# Substitutions in a Minibinder Directed at the RimM PRC Barrel

The target was the PRC barrel domain of ribosome maturation factor RimM from *Acholeplasma laidlawii*.

Target sequence: SDAFHLPKLIGLKVYDQHNYLIGTVLELVDVPQGYLLRILRDDNGKTVLIPFIDKFIKSVDETSIHIETIEGLI

Starting minibinder: MSRAELERRLRALGARYAAAIGATPAEQARAERLIDPILRHADEMKPSTEQDYKDLEFLVYVAFLSIENDRRQ

Modelled complex:
């Protein structure tokens, strides 16, 4: 499928496990350990980093990403 | 691996990342506190595959990258 279209993630809306809108994917960061999403937070205009791994990325569609966070990472 | 061994590995990895980014004592303490919830996540996840352990190590790395990200803003 199109799971490998990583640049198409930029601009998607990011929701947490409670369906709260966190913000928008600003960019993808490629590091040796894997990919990160840099998310522009709606509430404070700052960015946070989320690892793009199956345990955190619950679903991806054409407009949104649903994630599950852990304490302190967001 | 055992839970105790996993904790030792993740904390050792965090110490390496702290040194690599020149973390201040406060920054190191903040990132090290994130290792506790990462270990709690591991307790629920019950890691068993090589990828599971790599994902946990990646979470420790992200905690330290988040410190660098915060320095920029």
């Amino acid at each position: 499928s199109d799971a490998f279209h990583l640049p198409k993630l930029i601009g998607l809306k990011v929701y947490d496990q409670h369906n709260y809108l966190i913000g928008t994917v600003l960019e993808l960061v490629d590091v040796p350990q894997g990919y990160l999403l840099r998310i522009l937070r709606d509430d404070n205009g700052k960015t946070v980093l989320i690892p793009f791994i199956d345990k955190f990325i619950k679903s991806v569609d054409e407009t949104s990403i649903h994630i599950e966070t852990i304490e302190g990472l967001i | 691996m055992s839970r105790a061994e996993l904790e030792r590995r993740l904390r050792a990895l965090g110490a390496r990342y702290a040194a690599a980014i020149g973390a201040t004592p406060a920054e190191q303490a903040r990132a090290e506190r994130l290792i506790d919830p990462i270990l709690r996540h591991a307790d629920e996840m019950k890691p068993s595959t090589e990828q599971d352990y790599k994902d946990l190590e990646f979470l420790v790395y992200v905690a330290f990258l988040s410190i660098e990200n915060d320095r920029r803003q």

Binding was never measured, and every structure and outcome described here is a computational prediction.

## Helix 2 and the face of helix 3

In the first round, the binder substitutions Leu34→Lys/Ser66→Arg were inferior by the score to the starting design, which remained the template, the best design so far and the basis for the next variant. On helix 2, Lys34 kept the leucine's contact with target Gly72 and added a hydrogen bond to its backbone. On helix 3, Ser66 had only grazed target Leu49, whereas Arg66 hydrogen-bonded to the backbone of target Leu49 and Leu73. The salt bridge between binder Arg40 and target Glu71 disappeared, however, a loss that may have outweighed the new bonds.

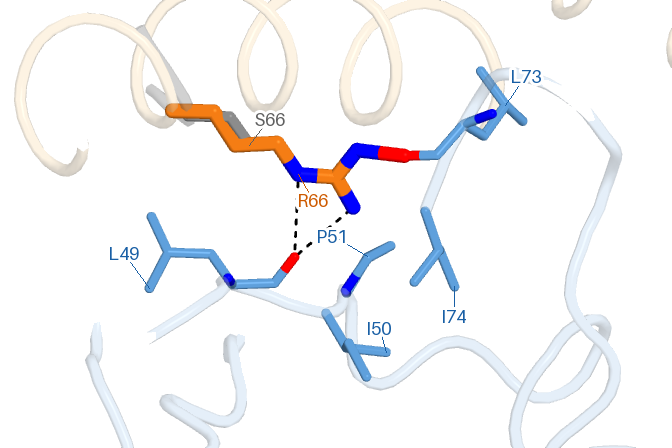
Ser66→Arg, with the old side chain in gray, the new one in orange, and target Leu49, Ile50, Pro51, Leu73 and Ile74 in blue. These views use one predicted model apiece and draw its polar contacts as dashes; only those that persist from model to model count as bonds in the text.

Round 2 placed Asp55→Asn/Tyr61→Phe on helix 3, and the calculation disfavored the pair. Position 55 still lay against target Ile53, and position 61 against target Val31 and Gln33. Nearby, binder His41 replaced Met45 against target Lys55, binder Leu65 reached target Leu49, and binder Phe58 left target Val31. These exchanges did not clearly explain the result.

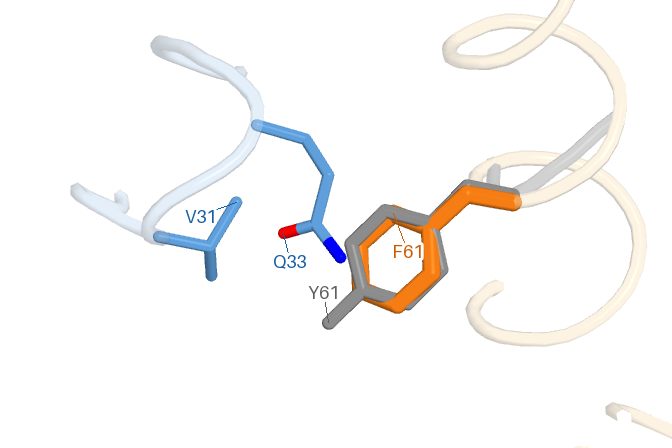
Tyr61→Phe beside target Val31 and Gln33.

## The end of helix 3 and the target strand at Thr47

Asn69→Ala, in round 3, was far inferior by the score. In the template, Asn69 hydrogen-bonded to target Arg38 and to both the side chain and backbone of target Thr47, while resting on target Leu49. An amide can donate and accept hydrogen bonds, and a methyl group can do neither. The variant had no reliably predicted placement on the target, which suggested that this polar network helped to position the binder.

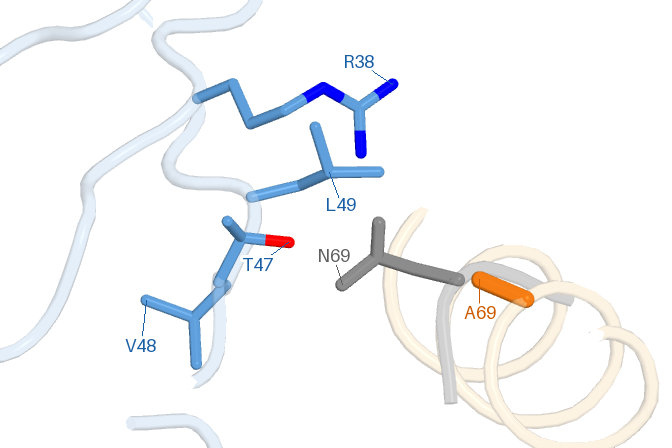
Asn69→Ala with target Arg38, Thr47, Val48 and Leu49.

Round 4 combined Ser66→Tyr/Asn69→Thr and was strongly disfavored by the calculation. Unlike the small serine, Tyr66 covered target Val48, Leu49 and Leu73, hydrogen-bonding to the backbone of both leucines. Thr69 made only glancing contact with the asparagine's former partners, while binder Val62 and Gln73 lost their packing against target Leu36 and Thr47, respectively. Threonine probably lacked the reach of the amide, although the tyrosine may also have contributed.

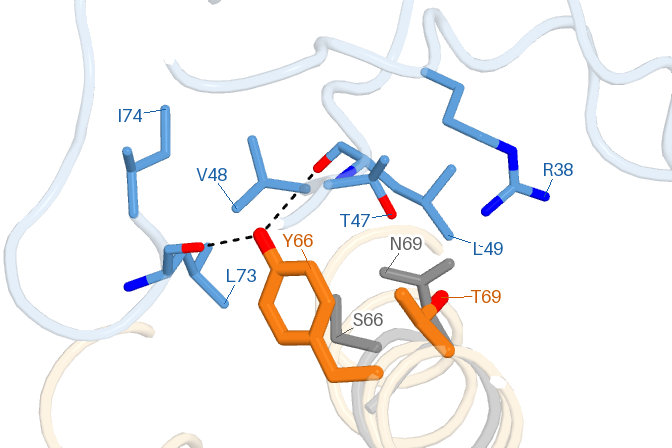
Ser66→Tyr/Asn69→Thr among target Arg38, Thr47, Val48, Leu49 and Leu73.

## The nonpolar center and its polar flanks

The substitutions of round 5, Leu34→Phe/Leu59→Ser, were far inferior by the score. Leu34 had rested on target Gly72, and Leu59 on target Pro51 and Phe56. No dependable complex was predicted for the variant. Placing a small hydroxyl side chain against that nonpolar patch was a plausible cause, but its effect could not be separated from that of the larger ring at position 34.

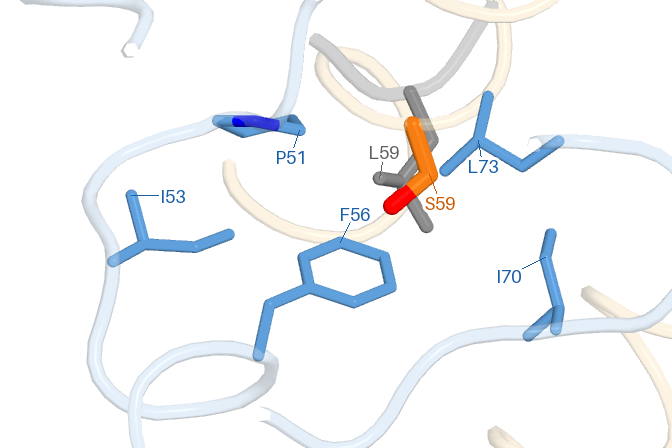
Leu59→Ser facing target Pro51, Ile53, Phe56, Ile70 and Leu73.

Arg40→Lys/Asn69→Ser followed in round 6, and the calculation heavily disfavored it. Arg40 had formed the salt bridge to target Glu71, and Asn69 the hydrogen bonds to target Arg38 and Thr47; the new interface was too uncertain to interpret. Because lysine preserved the positive charge, and alanine at position 69 had been damaging alone, the shortening to serine seemed the likelier cause.

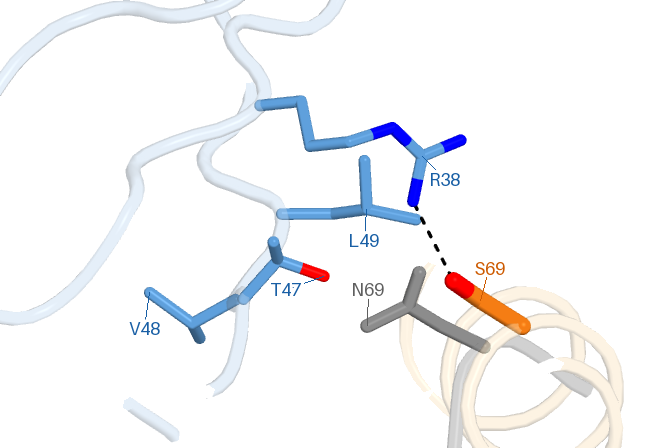
Asn69→Ser near target Arg38, Thr47, Val48 and Leu49.

In round 7, Val62→Leu/Gln73→His was much inferior to the template by the score. Val62 had fitted against target Leu36 and Pro51, while the terminal Gln73 lay along target Lys46 and Thr47 and hydrogen-bonded to the latter. The variant could not be placed with confidence. Leucine may have crowded the center, or the rigid histidine ring may have failed to reproduce the bonds of a flexible amide.

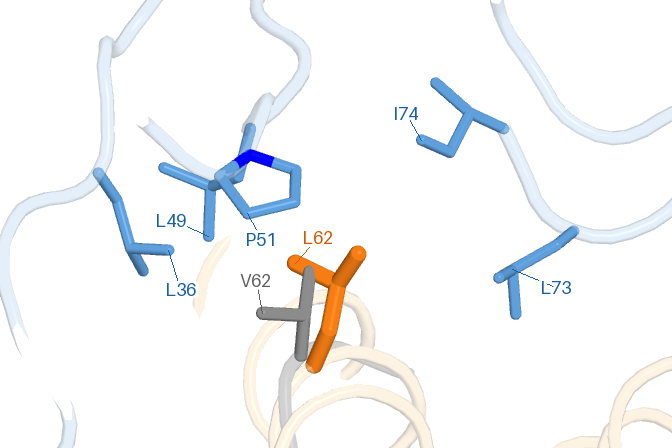
Val62→Leu with target Leu36, Leu49, Pro51 and Leu73.

Round 8 introduced Tyr17→Asn/Phe58→Tyr, which the calculation disfavored. On helix 1, Tyr17 had just brushed target Gln33, and Asn17 made no persistent contact. Phe58 had occupied a broad site formed by target Val31, Gln33, Gly34, Tyr35, Leu36, Pro51 and Ile53. Tyr58 hydrogen-bonded to the backbone of target Tyr35 but no longer packed against that residue, Val31 or Gly34. Accommodating the hydroxyl may therefore have cost the ring some of its fit.

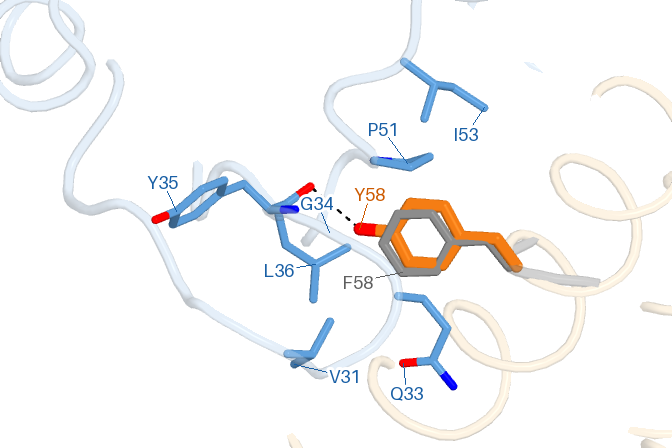
Phe58→Tyr amid target Val31, Gln33, Gly34, Tyr35, Leu36, Pro51 and Ile53.

With Asn69→Leu/Asp70→Ala, the variant of round 9 was far inferior by the score. Asp70 had no lasting contact with the target, whereas Asn69 held the network at target Arg38 and Thr47. No trustworthy arrangement of the chains emerged. Leucine resembles asparagine in shape but its side chain cannot form hydrogen bonds, so filling the space was probably insufficient.

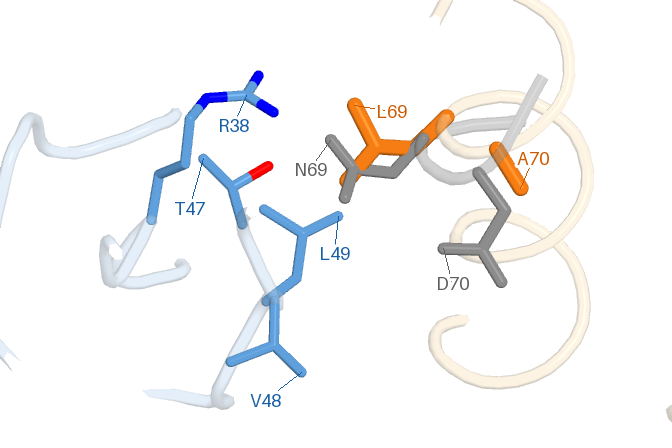
Asn69→Leu/Asp70→Ala opposite target Arg38, Thr47, Val48 and Leu49.

## Helix 2 and the target loop at Glu71

Leu34→Arg, alone in round 10, was disfavored by the calculation. The side chain's contact moved from target Gly72 to Leu73, and binder Pro37 and Ile38 gained packing on the same loop. Binder Val62 left target Leu36, and the bridge from binder Arg40 to target Glu71 broke, as it had in the Lys34 variant. A long cationic side chain here appeared to alter how helix 2 sat on the loop.

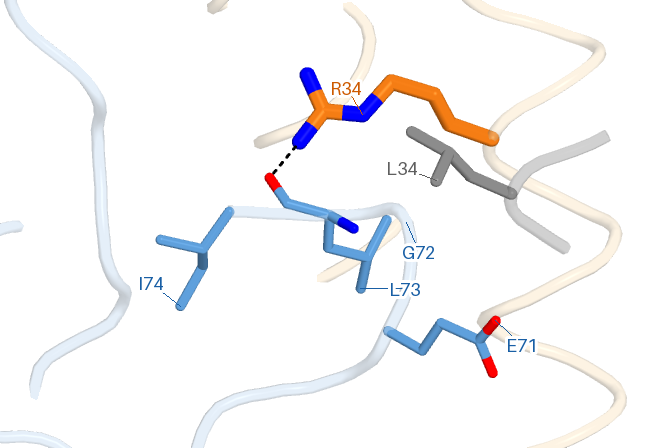
Leu34→Arg alongside target Glu71, Gly72, Leu73 and Ile74.

Round 11 paired Pro37→Arg/Tyr61→Leu, which was superior by the score and became the template. Pro37 had simply rested on target Glu71; Arg37 kept that contact and donated a hydrogen bond to its backbone, which proline cannot do. Leu61 retained target Gln33 but gave up Val31. The new bond was a possible source of the gain, though neither substitution was tested alone. Binder Arg40 again lost its salt bridge, so that loss did not by itself decide an outcome.

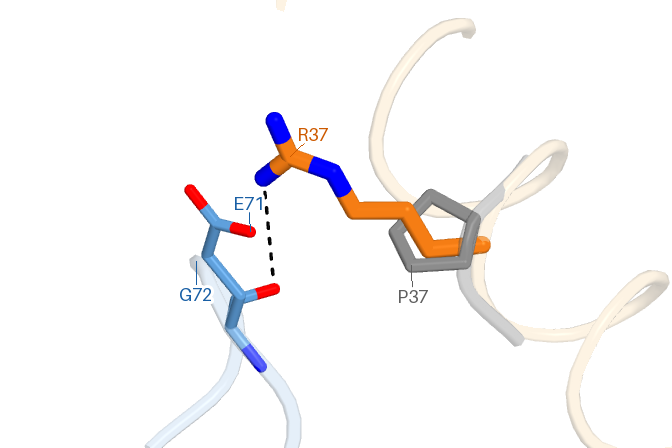
Pro37→Arg next to target Glu71 and Gly72.

## Helix 3 along the target's strands

In round 12, Phe58→Arg was strongly disfavored by the calculation relative to the new template. The phenyl ring had sat among target Gln33, Gly34, Leu36, Pro51 and Ile53, and with arginine no credible complex was obtained. Burying a charge in this largely nonpolar site was probably costly, consistent with the milder setback of the variant carrying tyrosine there.

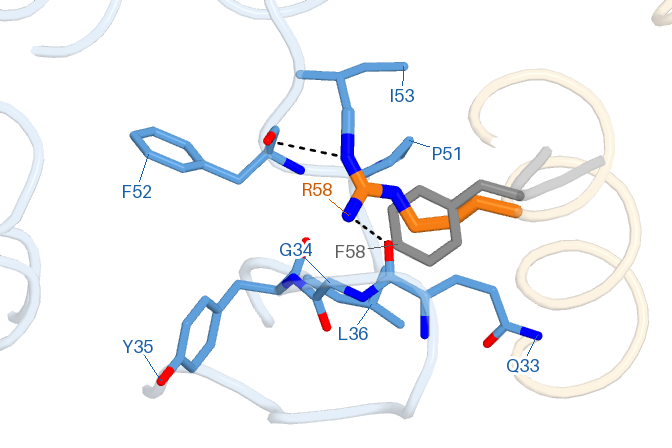
Phe58→Arg with target Gln33, Gly34, Tyr35, Leu36, Pro51 and Ile53.

Asp55→Lys/Gln73→Phe made the design of round 13 far inferior by the score. Asp55 had touched target Ile53, but the lysine found no stable partner. Phe73 only skimmed target Lys46 and Thr47, without the glutamine's hydrogen bonds, while binder His41 gained a contact with target Lys55. The missing terminal bonds, or a positive charge introduced near target Lys55, could each have contributed.

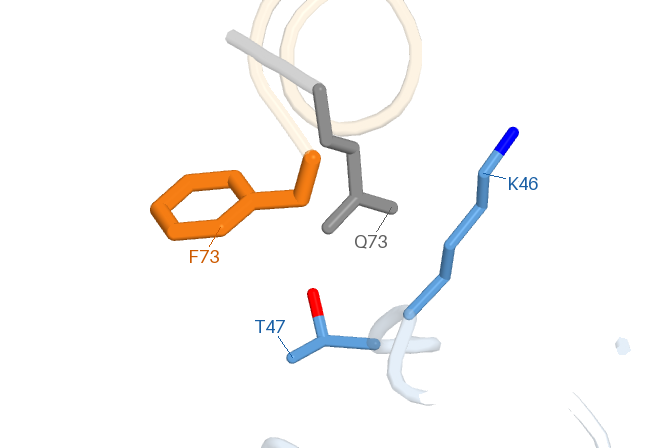
Gln73→Phe beside target Lys46 and Thr47.

Round 14 tested Leu65→Trp, and the calculation disfavored it by a wide margin. Leu65 had contacted target Leu36, and the tryptophan kept that contact while extending to target Val31. The contacts did not account for so large a decline, although the indole may have been too bulky for the position.

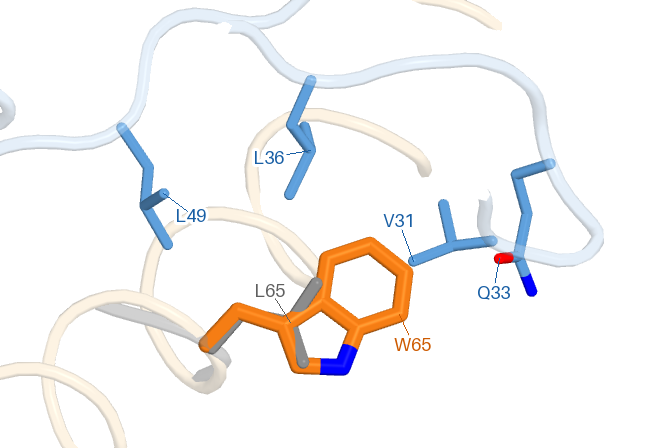
Leu65→Trp near target Val31, Gln33, Leu36 and Leu49.

## The target loops around Phe56 and Ile70

His41→Tyr, in round 15, was favored by the calculation and carried forward. This helix 2 histidine had lain against target Ile70, and the larger tyrosine ring spanned both Ile70 and Phe56. Binder Asp52 and Asp55 also formed salt bridges with target Lys55, although binder Leu34 and Leu59 lost contact with target Leu73 and Pro51, respectively. The gain belonged to this single substitution and plausibly reflected both aromatic packing and the neighboring charge pairs.

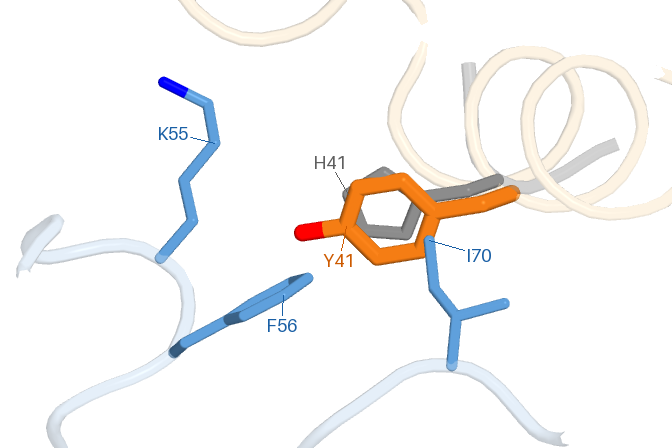
His41→Tyr facing target Lys55, Phe56 and Ile70.

Leu34→Gly/Glu57→Gly was about level with the template by the score in round 16 and was not retained. Gly34 exchanged the leucine's packing on target Gly72 for a faint contact with Leu73, and position 57 had no regular target partner before or after. Binder Arg37 shifted its packing from target Glu71 to Gly72, and binder Val62 left target Leu73. The leucine thus seemed dispensable in this template, perhaps because Arg37 took over its contact.

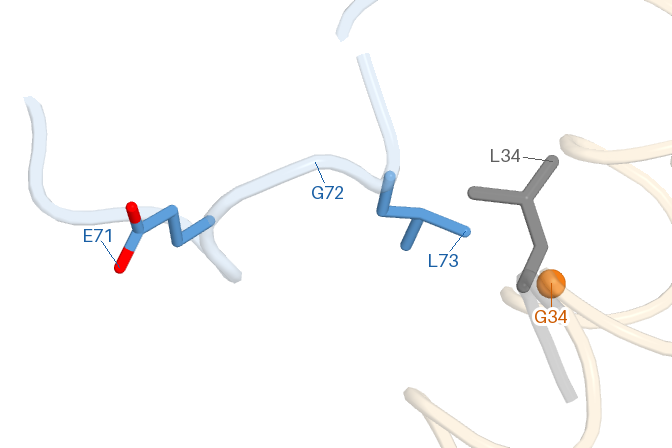
Leu34→Gly with target Glu71, Gly72 and Leu73.

Round 17 brought Leu59→Ile/Ala63→Val, which was superior by the score and was adopted. Leu59 had touched only target Phe56 in the template, whereas Ile59 reached target Ile53, Phe56 and Ile70. Val63, like the alanine, scarcely met target Leu73. Binder Arg37 recovered its hydrogen bond to the backbone of target Glu71, binder Val62 moved from target Leu36 and Leu73 to Leu49, and binder Tyr41 lost target Phe56. The branching of isoleucine may have suited this nonpolar patch better, though a contribution from Val63 could not be excluded.

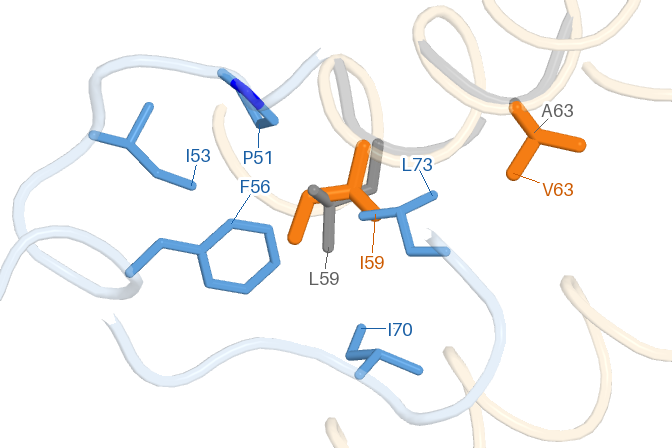
Leu59→Ile/Ala63→Val among target Pro51, Ile53, Phe56, Ile70 and Leu73.

## The interface as a whole

The best design was that of round 17. It carried Pro37→Arg/His41→Tyr/Leu59→Ile/Tyr61→Leu/Ala63→Val, was far superior to the start by the score, and had a confidently predicted interface.

Final minibinder: MSRAELERRLRALGARYAAAIGATPAEQARAERLIDRILRYADEMKPSTEQDYKDLEFIVLVVFLSIENDRRQ

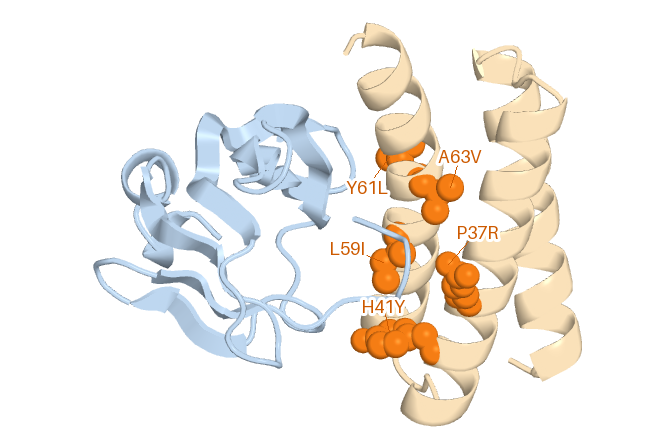
The final complex, with the target in pale blue, the binder in pale orange and the side chains that differ from the start as orange spheres.

The predictions favored a binder with a nonpolar center on helix 3. Phe58 occupied the broad site around target Leu36, Pro51 and Ile53, Ile59 met target Ile53, Phe56 and Ile70, and the compact Val62 lay on target Leu49 and Pro51. Polar side chains flanked this center. At one end, the amides of Asn69 and Gln73 bonded to target Thr47, with Asn69 also engaging target Arg38; at the other, the acidic Asp52 and Asp55 paired with target Lys55. On helix 2, the calculation preferred tyrosine at position 41, against target Ile70. Arg37, at the backbone of target Glu71, was favored jointly with Leu61, as Ile59 was with Val63.

The clearest changes to avoid in the binder, according to the predictions, were loss of the amide at position 69, arginine at 58, tryptophan at 65 and, less severely, a long cationic side chain at 34. Serine at 59, leucine at 62, tyrosine at 58, loss of the acid at 55 and rings at 73 were also disfavored, but were tested only in pairs. Added contacts were not enough in themselves: the favored designs adjusted the fit against the target's loops while keeping Phe58 and the terminal hydrogen-bond network in place.